# Fitting a nanobody to the strand and helices of a RelE/ParE toxin

How can a binder cover greasy side chains while also satisfying the charges and backbone hydrogen-bonding groups beside them? That is the problem posed by this site on a bacterial RelE/ParE family toxin from a type II toxin-antitoxin system, where a short strand lies next to helices bearing both hydrophobic and charged residues.

Target sequence: MEFIEFSHFAKNLSLLGDDDEYLDLQLHLMERPESGAVIPGSGGLRKLRWAGSGRGKRGGLRLIYYYVTAEGQILLLHLYAKNEMEDLDSQMTRQLKQLVTEHLV

Starting nanobody: EVQLVESGGGLVQPGGSLRLSCAASGRDISFYQMAWFRQAPGQEREFVAGINSADDSTLYADSVRGRFTNSRDNSKNTLYLQMNSLRAEDTAVYYCAADIGIVRRSITVPSNYRYWGQGTLVTVSS

Co-folded model of the target and the binder:
């Protein structure tokens, strides 16, 4: 399983708090790459609610990712706290769909 | 799909200054890594300055460090290169380049960039 970190995900990576929390997220996705709900109309983008690994840190985060089944890749597209994306979800979703399309060409 | 248009090139005397602009359209540049490259006649394109999309940190070629300032205004979807203390060896066509911002992709390698502007000529001559 390969993880490709896009800029908006990487920019907000500190929201996870530490490297152990990020490792736990990666392990979750390795085991359950389709656990995020498909965003309707997005061409296959998935939204995962990350409540935290239980290491004393609570989540409240949203991960937007794309699972490239043929390549065994996960494109980590965006990471954000609750409330900040709801007003911009359709515009942001369109932009992220375009980025995935460009990446896979 | 991403269009990049450079402007601000021209003829300037040694020691002078120019400000280059790269206006982007079609995509929000906050998702992209961007860089300036330059090419003198008979030379390969060389890295001048780039912005890492993840943390907005700027990397400069040794030859321009301290003289050039690279900056990005996401609200105007525009990348800038302020060029001070210009020298004859800075004479080149300057290109703006962009590609999807991905961690661990080198910002200094021209082949890592899918989108390129047409270039703007900078001539430094007495």
């Amino acid at each position: 399983m390969e993880f490709i970190e896009f800029s908006h995900f990487a920019k907000n990576l500190s929201l996870l708090g530490d490297d152990d929390e990020y490792l736990d997220l990666q392990l979750h996705l390795m085991e359950r790459p389709e656990s995020g709900a498909v965003i309707p109309g997005s061409g296959g983008l998935r939204k995962l609610r990350w409540a935290g690994s239980g290491r004393g840190k609570r989540g409240g985060l949203r991960l937007i990712y794309y699972y490239v089944t043929a390549e065994g890749q996960i494109l980590l597209l965006h990471l954000y706290a609750k409330n900040e994306m709801e007003d911009l979800d359709s515009q942001m979703t369109r932009q992220l769909k375009q980025l995935v399309t460009e990446h896979l060409v | 799909e991403v269009q990049l248009v450079e402007s601000g090139g021209g003829l300037v005397q040694p020691g002078g200054s120019l400000r280059l602009s790269c206006a982007a359209s079609g995509r929000d540049i906050s998702f992209y890594q961007m860089a300036w490259f330059r090419q003198a006649p008979g030379q390969e394109r060389e890295f001048v300055a780039g912005i890492n999309s993840a943390d907005d940190s700027t990397l400069y070629a040794d030859s321009v460090r301290g003289r050039f300032t690279n900056s990005r205004d996401n609200s105007k979807n525009t990348l800038y290169l302020q060029m001070n203390s210009l020298r004859a060896e800075d004479t080149a066509v300057y290109y703006c380049a962009a590609d999807i911002g991905i961690v661990r992709r080198s910002i200094t390698v021209p082949s890592n960039y899918r989108y390129w502007g047409q270039g703007t000529l900078v001539t430094v001559s007495s």

Every structure and every effect on binding here is computed, not measured. Residues are numbered sequentially along each chain, without an antibody numbering scheme, and belong to the binder unless marked as the target's. Each round mutates the parent, the best design so far.

## CDR3 along the target strand

Round 1 raises a flag on I102V: a predicted loss of affinity. In CDR3, I102 rests against target I4 and F6, and valine keeps both partners. Being one carbon smaller, it probably fills the space less well, and the parent keeps isoleucine.

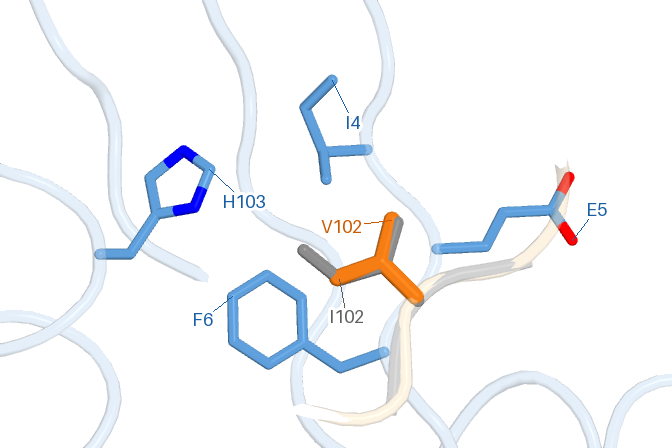
I102V beside target I4 and F6, with the old side chain in gray, the new one in orange and target residues in blue. Throughout, dashed lines are the polar contacts of just the one model drawn; only those that persist from model to model count as bonds in the text.

Here is the call for I102G in round 2: predicted binding is sharply down, and the variant cannot be placed reliably on the target. Glycine removes the side chain that covers target I4 and F6 and makes the loop more flexible, either of which could explain the loss.

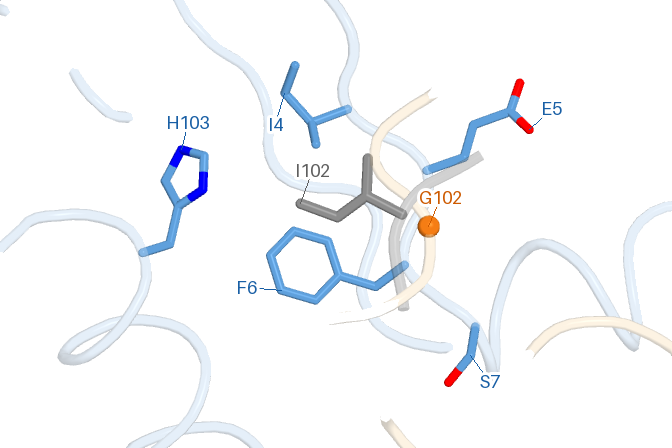
I102G with target I4, E5, F6 and S7.

## CDR1 against the helices

If you make F31V, as round 3 does, modelled binding falls steeply. The F31 ring in CDR1 nestles among target H8, M92, Q95, L96 and L99, linking residues from both ends of the toxin's sequence. Valine gives no dependable complex, plausibly because it is too short to span that patch.

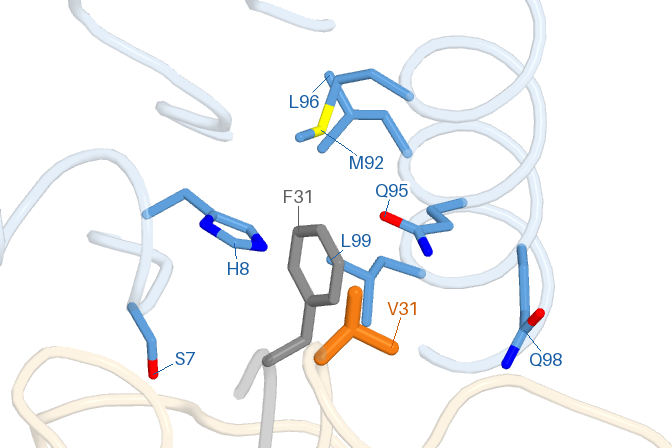
F31V among target H8, M92, Q95, L96 and L99.

Round 4 flags Y32P for a large predicted loss of affinity. Y32 lies against target L99 and hydrogen-bonds to target E102, whereas the proline variant finds no convincing placement. Proline lacks the aromatic ring and hydroxyl and may also distort CDR1, so the starting design remains the parent.

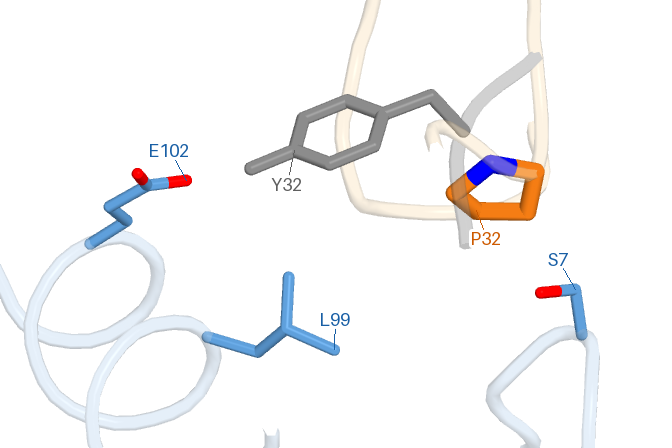
Y32P laid onto the parent's pose, near target S7, L99 and E102.

## CDR2 and the length of CDR3

The call for S53A+A54T+I100P+R104G in round 5 is that predicted binding is up, and this variant becomes the parent. In CDR2, position 53 still only grazes the target, but T54 settles against target A10 and K11, which alanine merely brushed.

In CDR3, P100 keeps isoleucine's contacts with target L99 and E102 while giving up target F6 and H103. Position 104 has no lasting contact before or after, and R114 gains packing against target E102. Closer CDR2 packing or a proline-stiffened CDR3 could be responsible, but no single mutation can be credited.

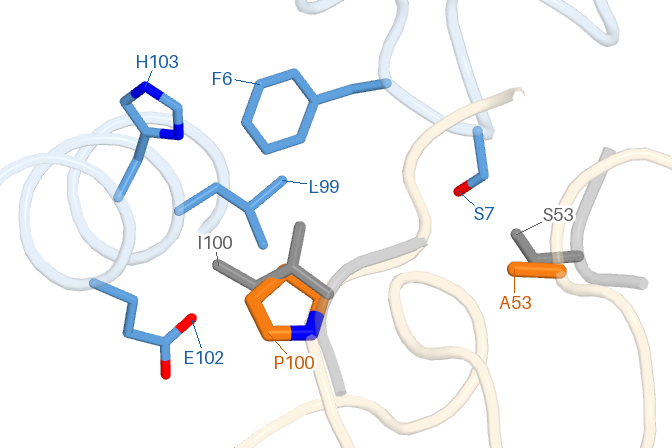
I100P and S53A with target F6, S7, L99, E102 and H103.

Make V103K, in round 6, and expected binding stays about where it is. Lysine preserves valine's packing and backbone-to-backbone hydrogen bond with target E5, adding a salt bridge to that residue and contact with target A10. The cost of ordering and partly desolvating a lysine may cancel those gains. The parent keeps valine.

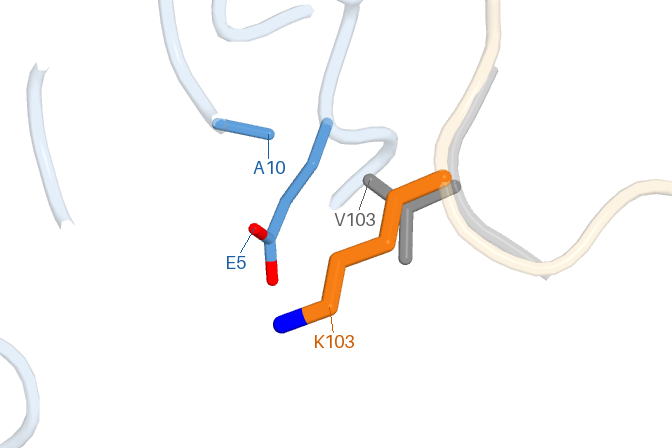
V103K beside target E5 and A10.

The flag on P110E in round 7 is a predicted affinity gain, and the mutation is carried forward. Neither residue makes sustained contact with the target from this CDR3 position, so the contacts do not explain the result.

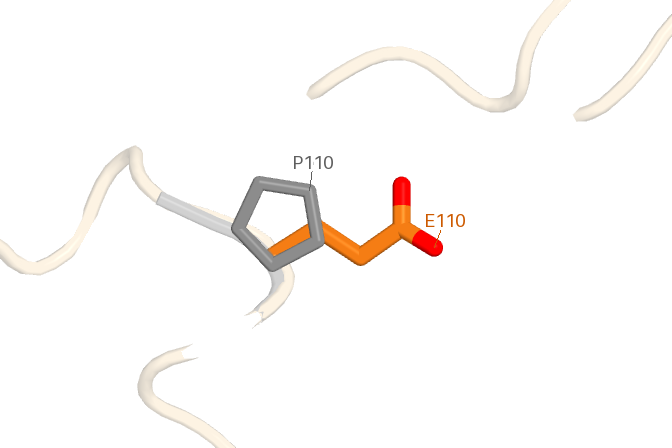
P110E, with no target residue near enough to be drawn.

## CDR1 and the CDR2 edge

For Q33N+A53S+T54A+V109T in round 8, the computed call is roughly flat binding, and the parent stands. Positions 33 and 109 stay off the target, and position 53 remains marginal. A54 touches target S7, where threonine met target A10 and K11.

Elsewhere, S30 gains a backbone hydrogen bond to target H8, and D56 forms a salt bridge with target K11, which also comes near the like charge of framework R72. These effects may offset one another.

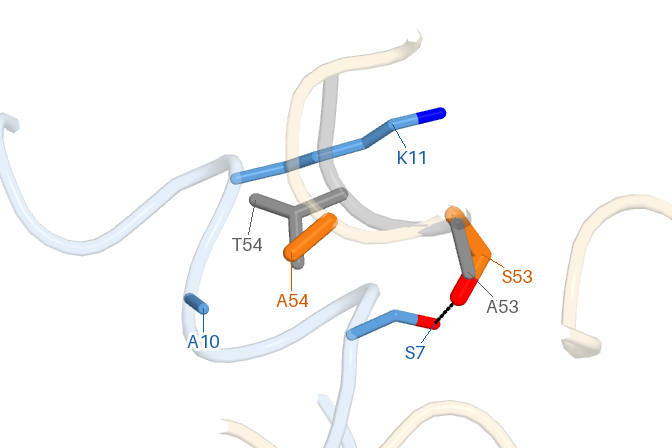
T54A and A53S near target S7, A10 and K11.

With Y32L in round 9, modelled binding goes far down. Tyrosine leans on target L99 and E102 and hydrogen-bonds to the latter, while leucine holds no stable contact. P100 also loses its packing against target E102. Taken with Y32P, this suggests that a nonpolar side chain alone cannot replace tyrosine's reach and hydroxyl, and Y32 stays.

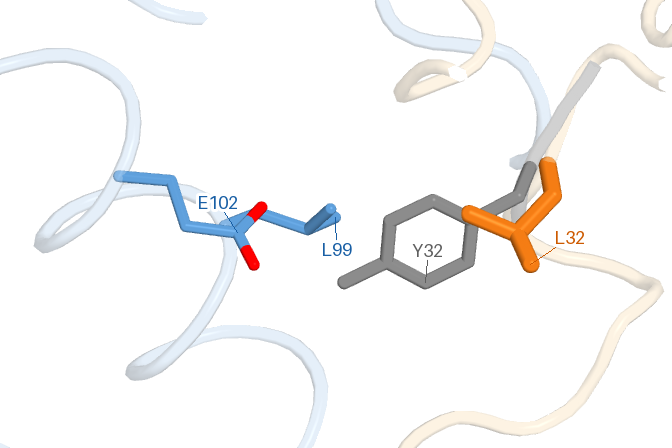
Y32L beside target L99 and E102.

Round 10 flags Q33N alone for a predicted gain in affinity, making it the new parent. Neither amide engages the target steadily, but nearby contacts shift: T54 trades target K11 for target S7, and target K11 pairs with D56 while approaching R72.

The same salt bridge appears in round 8, which also contains N33, so the shorter side chain may act indirectly on how the loops sit. That round also shows how companion mutations can mask a useful one.

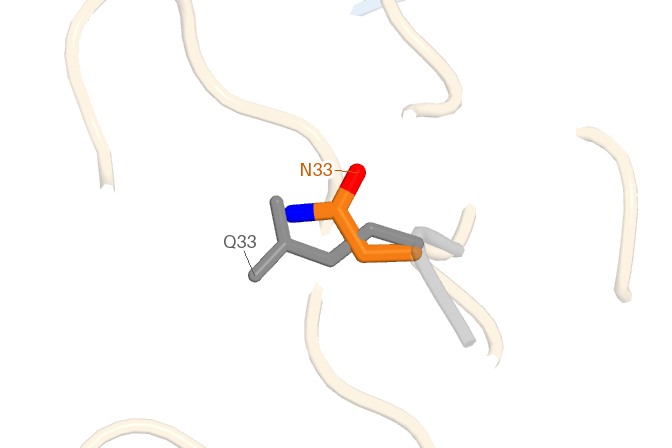
Q33N, with no target residue within drawing range.

## CDR2 and CDR3 around target S7

Here is the call for D56E+G101S+I102P+R114S in round 11: predicted binding is heavily down, with no trustworthy bound arrangement. In the parent, D56 pairs with target K11, G101 shares a backbone hydrogen bond with target S7, I102 covers target I4 and F6, and R114 bonds to the backbone of target E102. Proline could disrupt the pairing of the two backbones, but any of these mutations may contribute, and none is kept.

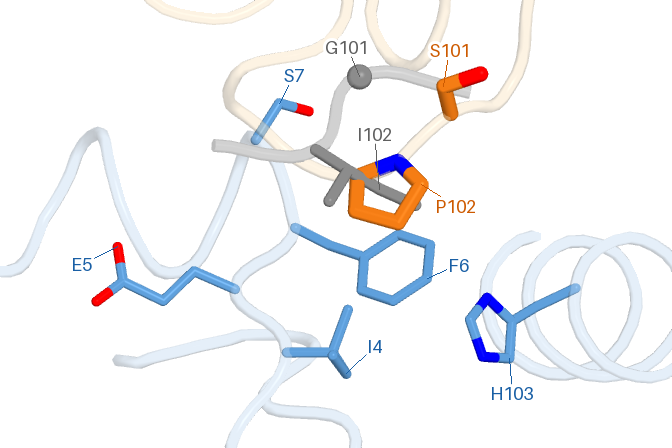
I102P and G101S along target I4, E5, F6 and S7.

If you make T54N, in round 12, computed binding goes down. Threonine sits against target S7, whereas asparagine contacts target A10 instead. The more polar amide may be a poorer packing partner at this edge, and the parent retains T54.

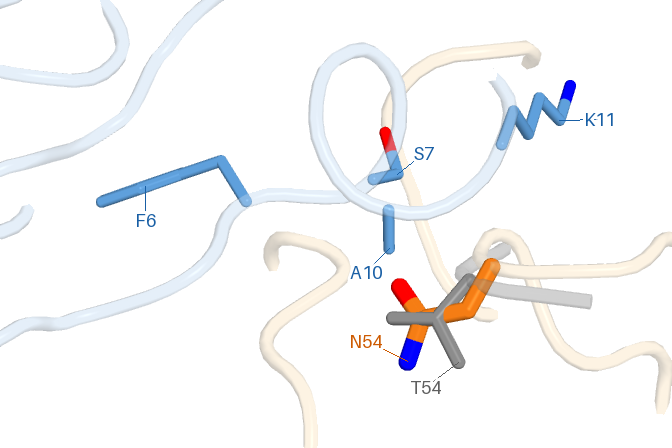
T54N near target S7, A10 and K11.

The flag on T54A+P100I+I102L+G104R in round 13 is a large predicted affinity loss, so the parent is unchanged. A54 still meets target S7, L102 still meets target I4 and F6, and R104 stays clear of the interface. I100 even regains target F6 and H103, although the salt bridge from D56 to target K11 disappears.

Undoing much of round 5, losing that bridge or changing the branching at position 102 could each matter. Touching more target residues need not mean a better fit.

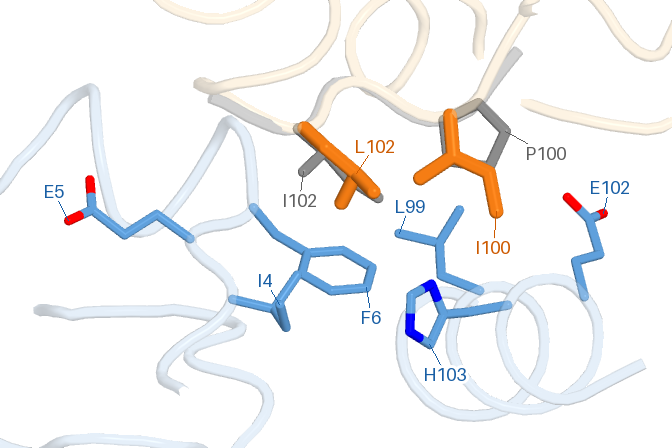
P100I and I102L with target I4, F6, L99, E102 and H103.

## The helical face and the adjoining backbone

For F31I in round 14, the call is that modelled binding is far down. Isoleucine keeps target H8 and L99 but misses target M92, Q95 and L96. Packing of Y32 against target E102 and of T54 against target S7 also goes, as does the D56 salt bridge. As with valine, a branched aliphatic side chain seems unable to stand in for the broad ring, so F31 stays.

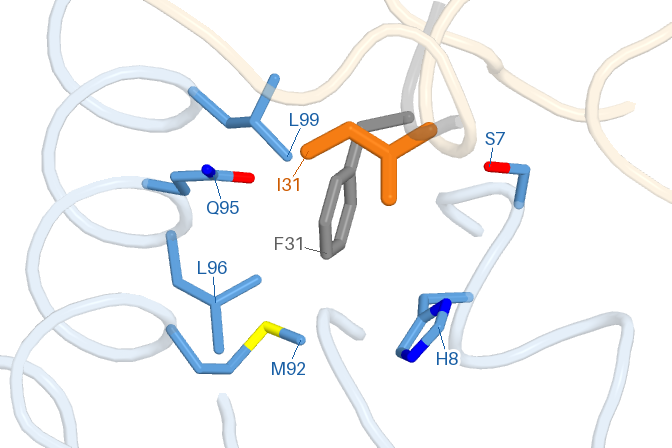
F31I among target H8, M92, Q95, L96 and L99.

Make D28P+F31L+A53L+Y115R, in round 15, and expected binding drops sharply, leaving no credible docked structure. In the parent, D28 makes a backbone hydrogen bond to target Q95, F31 fills the helical patch, A53 skims target S7 and K11, and Y115 both touches and hydrogen-bonds to target E102. Losing the F31 ring is a reasonable suspect given the earlier rounds, but it is not isolated here. The set is discarded.

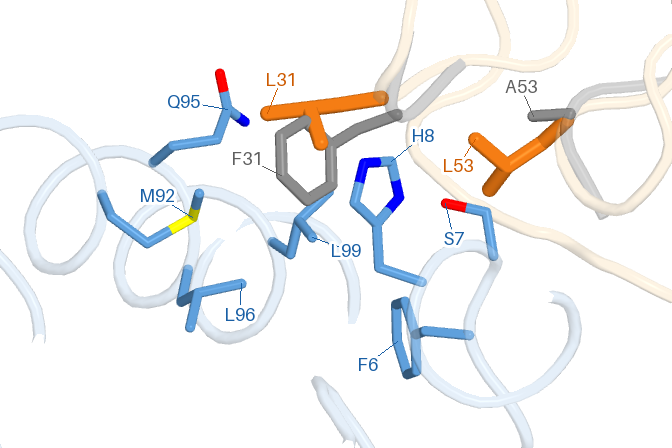
F31L and A53L laid onto the parent's pose, with target S7, H8, M92, Q95, L96 and L99.

Round 16 flags G101T for a large predicted loss of affinity, and glycine is retained. G101 bonds backbone to backbone with target S7, while the threonine variant has no well-defined position on the target. A branched side chain may crowd this close approach or resist the backbone angles that glycine allows.

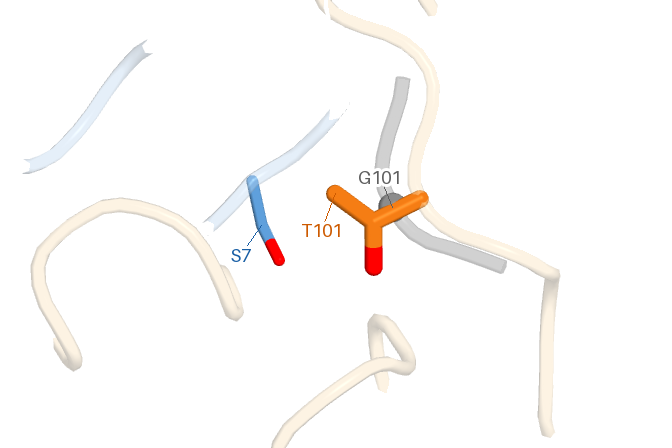
G101T beside target S7.

## The interface as a whole

The best design is the parent from round 10, carrying Q33N+S53A+A54T+I100P+R104G+P110E. Its predicted binding is far better than that of the starting nanobody, and its interface is modelled with confidence.

Final sequence: EVQLVESGGGLVQPGGSLRLSCAASGRDISFYNMAWFRQAPGQEREFVAGINATDDSTLYADSVRGRFTNSRDNSKNTLYLQMNSLRAEDTAVYYCAADPGIVGRSITVESNYRYWGQGTLVTVSS

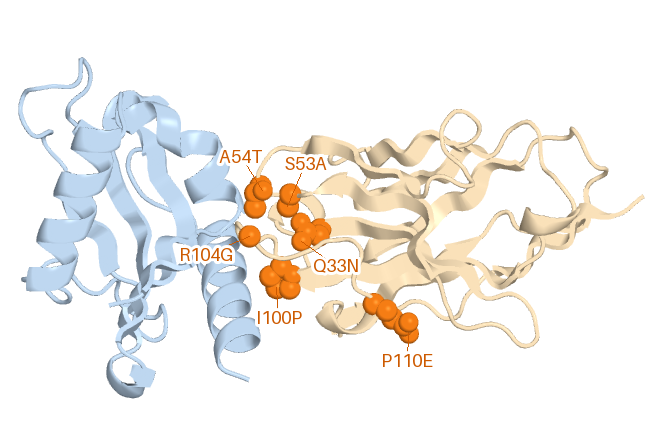
The final complex, with the target in pale blue, the binder in pale orange and side chains that differ from the start as orange spheres.

Against the helices, the predictions favor aromatic residues in CDR1: phenylalanine at 31 for the patch around target M92, L96 and L99, and tyrosine at 32 to combine packing with hydrogen bonds to target Q95 and E102. R27, R114 and Y115 also surround target E102, though none is tested alone.

Along the strand, they favor glycine at 101 and isoleucine at 102, while position 103 keeps its backbone bond with either valine or lysine. At the CDR2 edge, threonine is preferred to asparagine at 54, and acidic D56 faces target K11. N33 and E110 each help without steady contact, whereas A53, P100 and G104 are supported only as a group with T54.

The changes to avoid, on these predictions, are aliphatic replacements at 31 or 32, a smaller side chain at 102 and added bulk at 101.